# Nanobody designs against UPF0102 protein BerOc1_01369

The target is UPF0102 protein BerOc1_01369 from Desulfovibrionaceae, possibly one domain of it.

Target sequence: MGFLTKLLSGRSKGGRPEHRGSPGEDAAAHHLKAQGYKVLDRNWRFHQWELDLVCRHRDTVVFVEVKTRRAGAMGAPGEALTRRKQARLIKAASHYLTAHDLWDEPCRFDLASVTDTGASLIVEIEENVFQLDGQRA

Starting nanobody, numbered sequentially along the chain: QVQLVESGGGLVQAGGSLRLSCAASGSIFIIKAMGWYRQAPGKERELVAAISIHKPSTYYADSVKGRFTISRDNAKNTVYLQMNSLKPEDTAVYYCAAESFINNTIYWGQGTQVTVSS

Here is the predicted structure of the unmutated complex.
């Protein structure tokens, strides 16, 4: 009788935190928690859509992309956020908002850059990294 | 990025009706709500009506309740404003607006003139 209820239940299952994180993602999650973020989901997947970290920071839902590179590597494997990658992340986030009924919440995208020095993982957070051509309300 | 194209404005006698249309294109996945603002000369732009894209929620300014109806056609990515019982004080440029879920960014249309003659 409640297929709508099953759809809502399915949204709860789409991001179980039992997925393994890479060392870079673990470092980013730890750093974000220390900065006052609450981690809501890790490695969330829905069909072809993936999100590294979904957090809440104050009253904002924050989608955090994690990019790991080795210290000193010239042209480290191309982890720049291309326009294509940005479009994919935005689409993935829209599916997350639907699955968790979060469309009314303010949202942003942050980048966690993780530098692997061999001895440690250094995390730097850049907030609000997606550029839109509209006006803020 | 999102583009909005309005149509349907014009000149109409008081008591008449017009239907405004706003077609959205581009990265429409980011839109959480669409609506209509209006601005008469010398006045501030005011929100007239709004509709949520993902929930059955609407808003109307008190000045238009019972006369205006906002609706959406998701297959066409289009929002409509049916304006009935028009009054001279409804004369304004009407702007379509779309609110993004990202940073609450607002995208604006170019505006369409509505003129209501007595």
């Amino acid at each position: 009788m409640g297929f709508l209820t099953k759809l809502l239940s399915g949204r709860s299952k789409g991001g179980r935190p039992e997925h393994r994180g890479s060392p870079g993602e673990d470092a980013a999650a730890h750093h974000l928690k220390a900065q006052g973020y609450k981690v809501l989901d890790r490695n969330w997947r829905f069909h072809q859509w993936e999100l590294d970290l979904v957090c809440r920071h104050r009253d904002t839902v924050v989608f955090v992309e994690v990019k790991t590179r080795r210290a000193g590597a010239m042209g480290a494997p191309g982890e720049a956020l291309t326009r294509r990658k940005q479009a994919r992340l935005i689409k993935a986030a829209s599916h997350y908002l639907t699955a968790h009924d979060l469309w009314d919440e303010p949202c942003r995208f942050d980048l966690a850059s993780v530098t692997d020095t061999g001895a440690s993982l250094i995390v730097e957070i850049e907030e609000n990294v997606f550029q839109l051509d509209g006006q803020r309300a | 990025q999102v583009q909005l194209v309005e149509s349907g404005g014009g000149l109409v006698q008081a008591g008449g009706s017009l239907r405004l249309s706003c077609a959205a294109s581009g990265s429409i996945f980011i839109i959480k709500a669409m609506g209509w603002y209006r601005q008469a000369p010398g006045k501030e732009r005011e929100l007239v009506a709004a509709i949520s894209i993902h929930k059955p929620s609407t808003y109307y300014a008190d000045s238009v309740k019972g006369r205006f109806t906002i609706s959406r056609d998701n297959a066409k990515n289009t929002v409509y404003l049916q304006m009935n019982s028009l009054k001279p004080e409804d004369t304004a440029v009407y702007y379509c607006a779309a609110e993004s879920f990202i940073n609450n960014t607002i995208y604006w249309g170019q505006g369409t003139q509505v003129t209501v003659s007595s």

All structures and outcomes here are computed predictions, not laboratory measurements.

## Design 1

Q: The nanobody's F101, in CDR3, nestles among target I90, A93, S94, L97, W103, C107 and F109. What does F101I do?

A: It brings a predicted loss, so the starting sequence remains the working design. The model cannot place the mutant reliably. Isoleucine is hydrophobic too, but probably lacks the ring's reach across this largely nonpolar pocket.

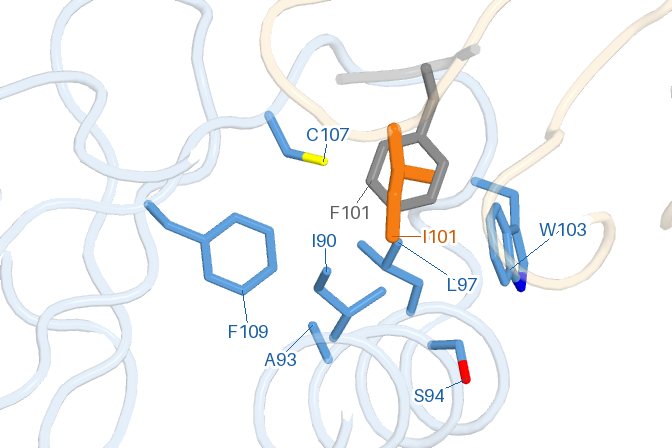
F101I beside target I90, L97, W103 and F109, with the old side chain gray, the new one orange and target residues blue. These views use one predicted model apiece and draw its polar contacts as dashes; some don't hold up in repeat predictions, and the text doesn't count them.

## Design 2

Q: In CDR3, N103 hydrogen-bonds to target N128 and, backbone to backbone, to C107, while T105 rests on target L132, G134 and Q135. How does N103D with T105L fare?

A: It scores level with the working design, which stays. D103 keeps those bonds and forms a salt bridge with target R136, which L105 also reaches. Binder F101 loses target F109, so gains and losses may cancel.

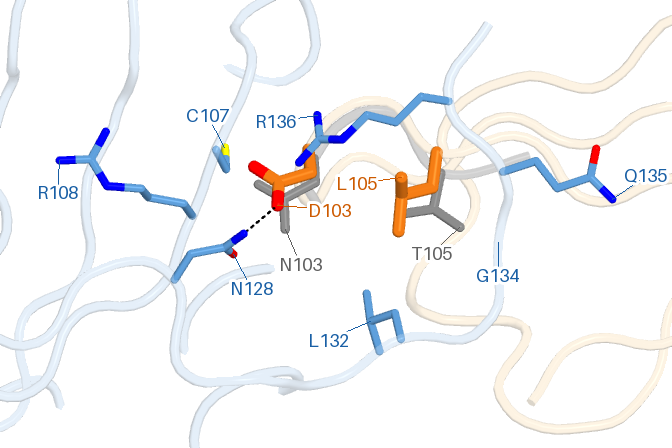
N103D and T105L with target C107, N128, L132 and R136.

## Design 3

Q: Y107 in CDR3 hydrogen-bonds to target D133 and lies against it and G134. What follows from Y107R?

A: Predicted binding hardly moves, and tyrosine stays. Although target D133 is acidic, the arginine finds no lasting partner. Other contacts rearrange, possibly compensating: binder I106 loses its backbone bond, while binder K32 gains one to target W103's backbone.

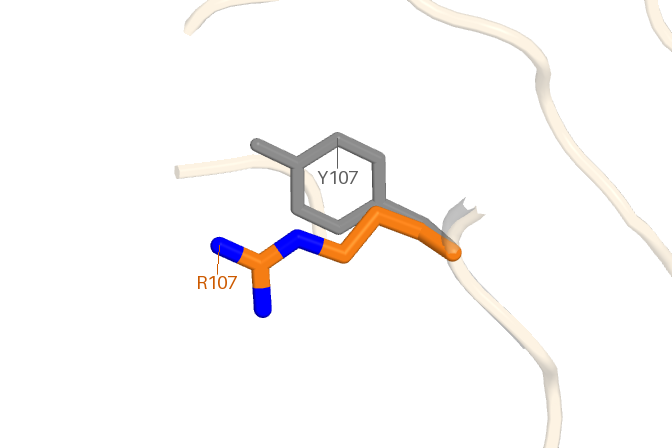
Y107R, with the old binder laid onto the new pose and no target residue near enough to draw.

## Design 4

Q: What if Y107S replaces the same ring, on target D133 and G134, with a small side chain?

A: The result is another predicted tie, and is not adopted. Serine only grazes target Q135, and the pose shifts, bringing binder W108 against target Q135 and R136. The tyrosine's contacts appear replaceable.

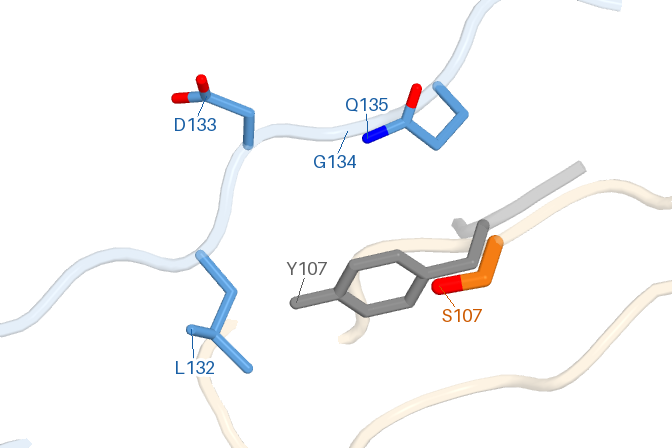
Y107S near target L132, D133, G134 and Q135.

## Design 5

Q: Binder N103 bonds to target C107 and N128. Binder I106, also in CDR3, pairs backbones with target Q135 and touches A137. What do N103V and I106T do together?

A: Binding is expected to be similar, so neither is kept. V103 trades the bond to target N128 for packing on P106, and T106 loses A137. Both backbone bonds survive, which may explain the tolerance.

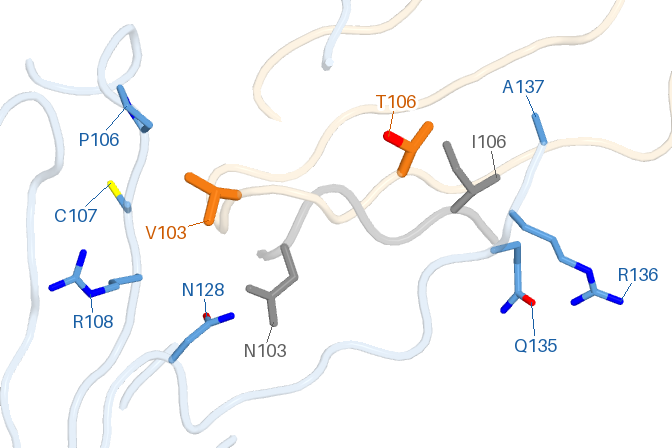
N103V and I106T with target P106, C107, N128 and Q135.

## Design 6

Q: Binder T105 covers target L132, G134 and Q135, and binder I106 meets Q135 and A137. How does trimming both, with T105S and I106V, turn out?

A: There is no clear predicted change, and the working design stands. S105 merely brushes target L132, while V106 retains only the backbone bond to Q135. The lost packing seems to contribute little.

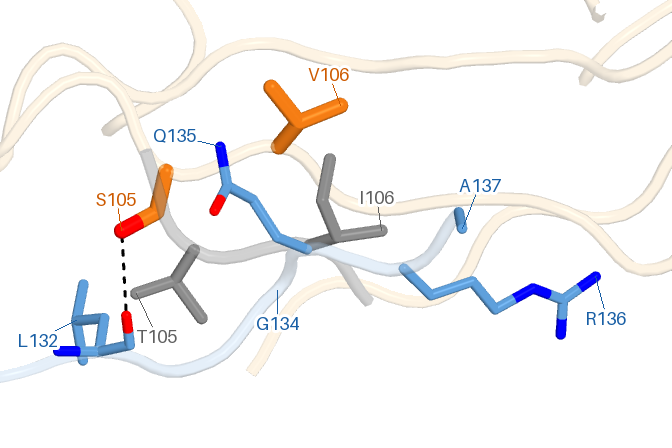
T105S and I106V with target L132, G134, Q135 and A137.

## Design 7

Q: Binder F101 fills the pocket around target I90, L97 and W103. What happens with a different ring, F101H?

A: The design scores far below the working design and is dropped. No dependable pose emerges. Histidine is smaller and more polar, and likely suits these hydrophobic walls poorly.

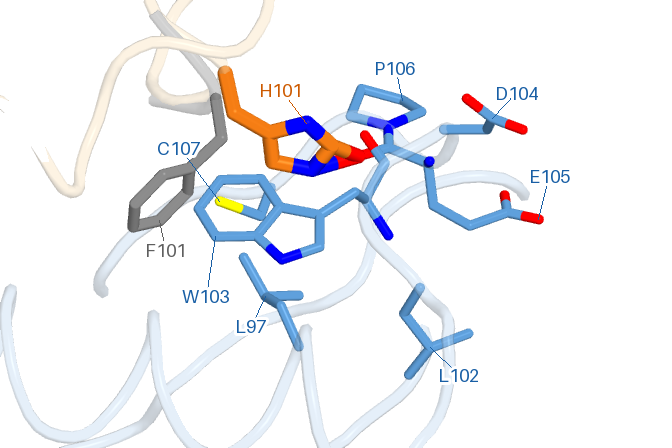
F101H with target L97, W103, P106 and C107.

## Design 8

Q: Binder I106 has its backbone bond to target Q135 and its contact with A137. What comes of I106K?

A: This is a predicted gain, and it becomes the working design. K106 keeps the backbone bond but forms no salt bridge, and binder N103 now touches target R136. The loop may settle differently, though the contacts offer no firm explanation.

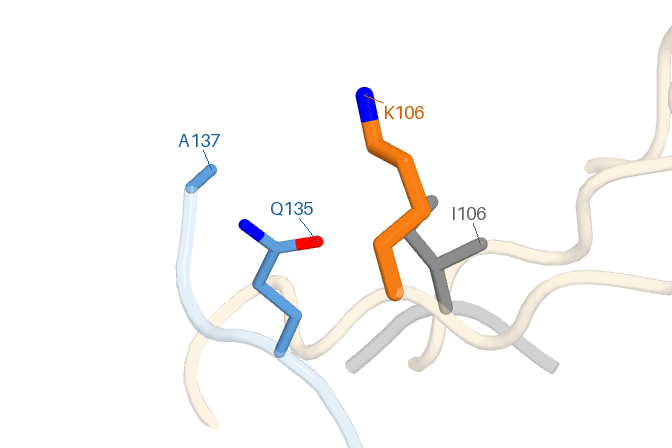
I106K beside target Q135 and A137.

## Design 9

Q: S100 in CDR3 only skims target L132. What is the effect of S100A?

A: The mutant is expected to be a stronger binder, and A100 is carried forward. It touches target L132 just as lightly, and binder F101 loses F109, so contacts do not explain the gain. Shedding a hydroxyl beside a leucine might help.

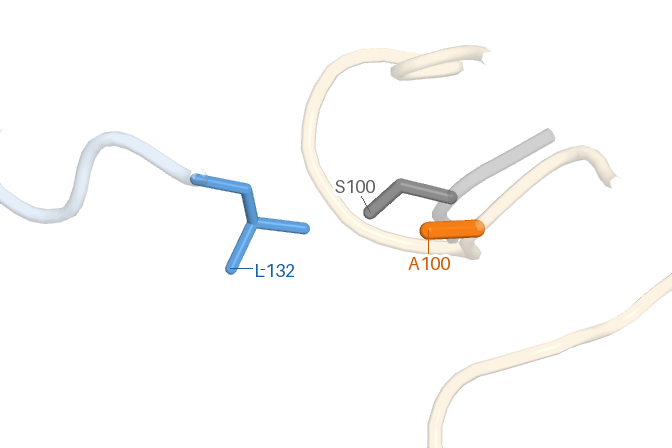
S100A next to target L132.

## Design 10

Q: Neither I28 in CDR1 nor S57 in CDR2 holds a steady contact with the target. How do I28T and S57K fare?

A: Together they score above the working design, and both join it. T28 stays out of contact, while K57 forms a salt bridge with target D104, already a partner of binder K55. Added charge complementarity is plausible, but neither mutation is tested alone.

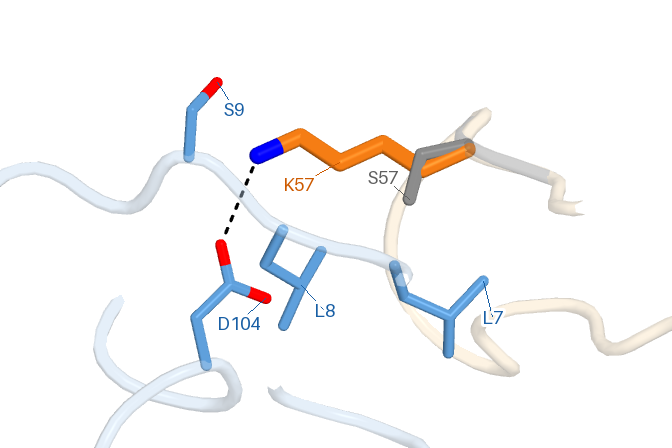
S57K with target L7, L8, S9 and D104, the old binder laid onto the new pose.

## Design 11

Q: Binder F101 now contacts target I90, A93, S94, L97, W103 and C107, also pairing backbones with C107. What does F101L do?

A: A large predicted loss follows, so phenylalanine stays. Leucine no longer reaches target I90 or A93, and the backbone bonds from binder positions 101 and 103 to target C107 disappear. Filling the pocket probably also holds the loop in place.

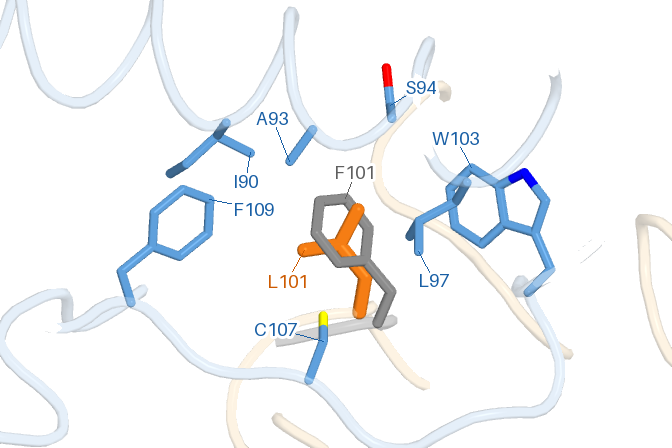
F101L among target I90, A93, L97, W103 and C107.

## Design 12

Q: E99 in CDR3 has no stable target partner, while binder F101 spans the pocket from target I90 to W103. What about E99W with F101A?

A: The pair is expected to be a much weaker binder and is discarded. W99 finds no partner either, and A101 retains only target W103 and the backbone bond to C107. The emptied pocket fits the other results at 101, though W99 may contribute.

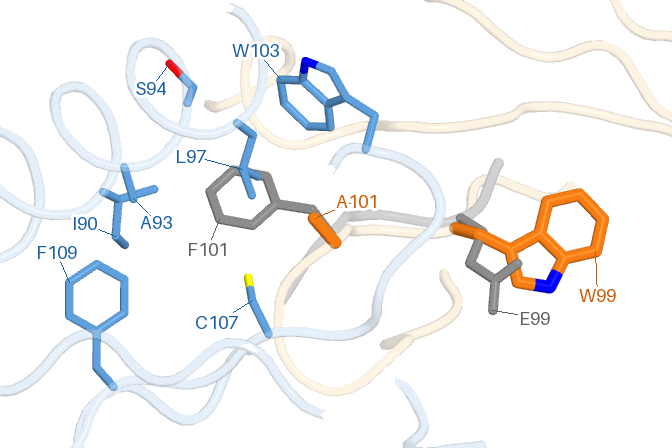
E99W and F101A with target I90, L97, W103 and C107.

## Design 13

Q: Y59 in CDR2 makes no consistent contact with the target. What does Y59Q change?

A: The prediction is essentially unchanged, and tyrosine remains. Glutamine also stays unengaged, suggesting that this position matters little to the interface.

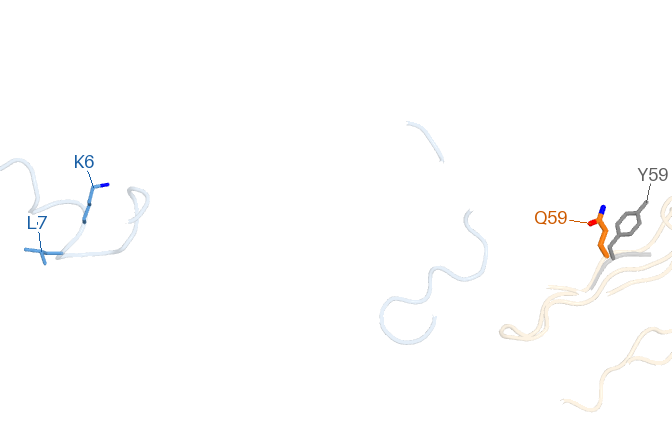
Y59Q near target K6 and L7.

## Design 14

Q: F29 in CDR1 leans on I90 and K91 in a target helix. How does F29W compare?

A: It scores below the working design and is set aside. Tryptophan touches the same residues, so the contacts leave the loss unexplained. Its larger ring may fit the helix less comfortably.

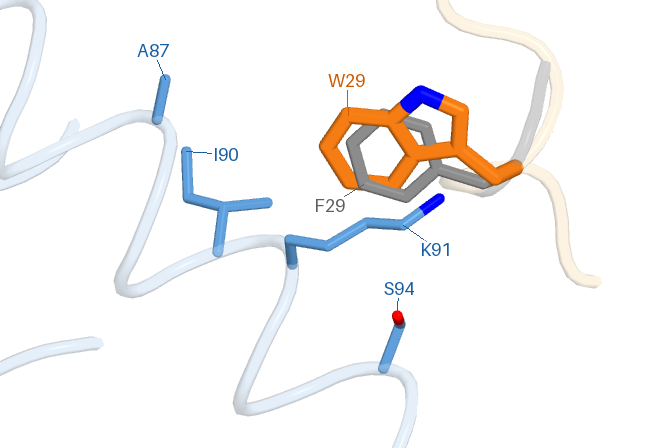
F29W beside target A87, I90, K91 and S94.

## Design 15

Q: Binder K106 holds target Q135 through its backbone. What happens with K106L?

A: The two score about alike, and lysine stays. Leucine keeps the bond and adds packing on target F3 and A137, so positive charge seems unnecessary. Unlike isoleucine, threonine and valine, neither lysine nor leucine branches next to the backbone, a possible reason both do well.

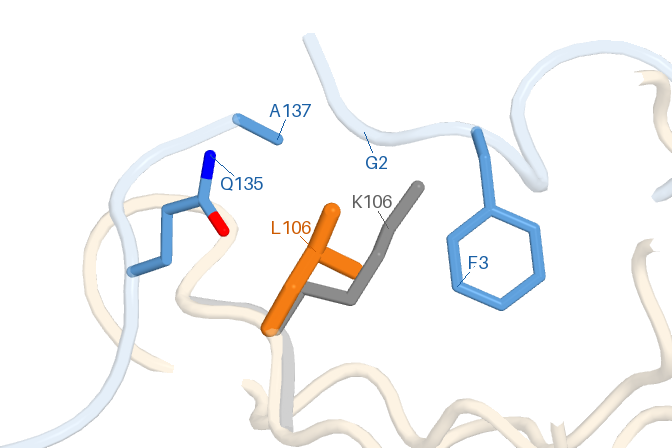
K106L with target G2, F3, Q135 and A137.

## Design 16

Q: G35 in CDR1 and T58 in CDR2 both lack steady target contacts. What do G35S and T58R bring?

A: They bring a predicted loss and are left behind. Neither new residue engages the target, yet binder W108 loses a hydrogen bond to target Q135. The effect is probably indirect, and either mutation could be responsible.

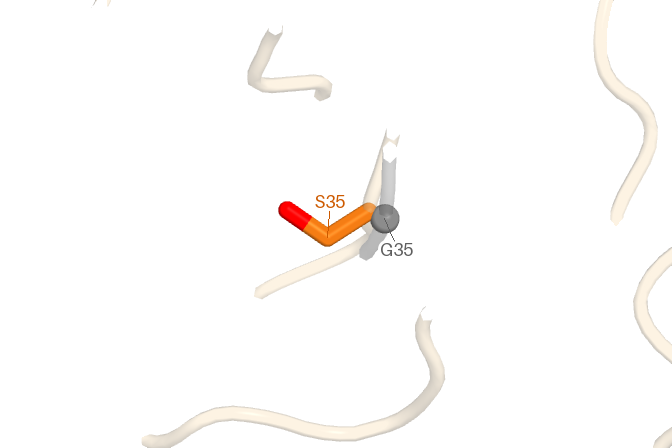
G35S, with no target residue close enough to draw.

## Design 17

Q: Binder K57 pairs with target D104, while N104 in CDR3 lightly touches target P106, Q135 and A137. How do K57Q and N104I fare?

A: A weaker binder is expected, so the working design holds. I104 gains packing and a backbone bond with target A137, but Q57 only brushes D104. Losing the salt bridge may outweigh those additions, although the mutations are not separated.

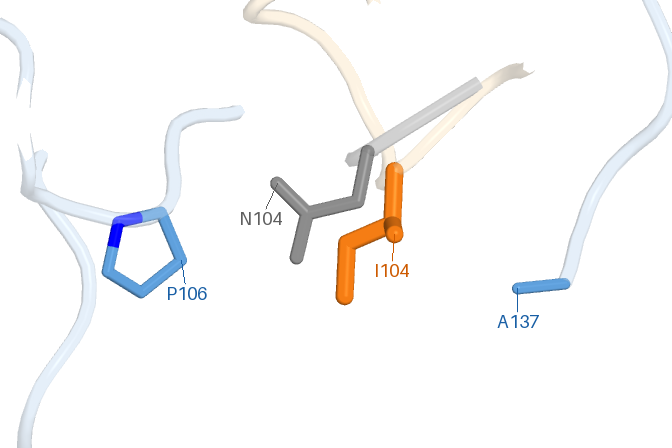
N104I beside target P106 and A137.

## Design 18

Q: K32 in CDR1 lies against target W103, and A97, at the base of CDR3, has no regular target contact. What follows from K32R with A97V?

A: The pair scores on a par with the working design and is not adopted. R32 keeps target W103 and adds a hydrogen bond to the E105 backbone, while V97 stays unengaged. Either long, basic side chain seems able to cover the tryptophan.

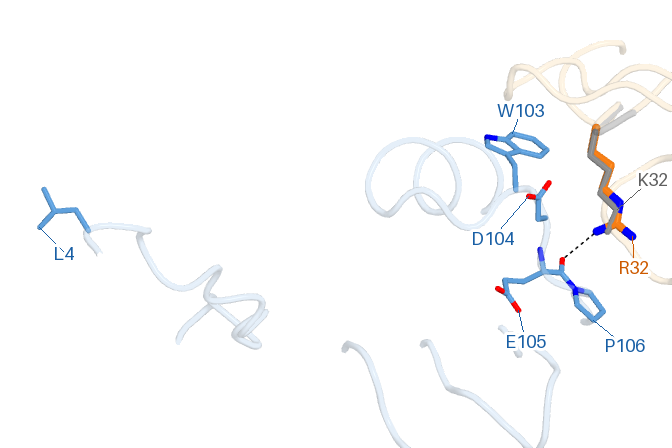
K32R with target L4, W103, D104, E105 and P106.

## The final design

The best design is Design 10, carrying I28T, S57K, S100A and I106K. It scores far above the start, with a confidently predicted interface.

Final sequence: QVQLVESGGGLVQAGGSLRLSCAASGSTFIIKAMGWYRQAPGKERELVAAISIHKPKTYYADSVKGRFTISRDNAKNTVYLQMNSLKPEDTAVYYCAAEAFINNTKYWGQGTQVTVSS

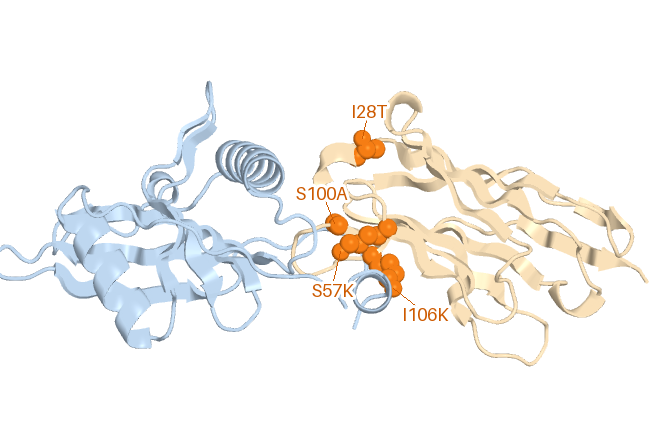
The final complex, with the target pale blue, the binder pale orange and side chains that differ from the start as orange spheres.

## What this target wants from a binder

Above all, the predictions favor phenylalanine at binder position 101, in the pocket formed by target I90, A93, S94, L97, W103 and C107. Hydrophobic I102 sits alongside it, on target I90, F109 and L132, though it is never varied. Binder F29 meets the target helix, and K32 and H54 cover target W103.

Backbone bonds tie binder positions 101 and 103 to target C107, and position 106 to target Q135. Side chains at binder 103, 105 and 107 appear fairly interchangeable, while lysine or leucine is favored at 106 and alanine at 100. The acidic target residues D101 and D104 appear to suit lysines at binder 55 and 57, although 55 is untested and 57 changes only alongside other mutations.

The predictions argue against smaller or polar residues at 101, tryptophan at 29, and the pairs G35S with T58R and K57Q with N104I. Extra contacts alone are a poor guide, since several designs add them without a predicted gain.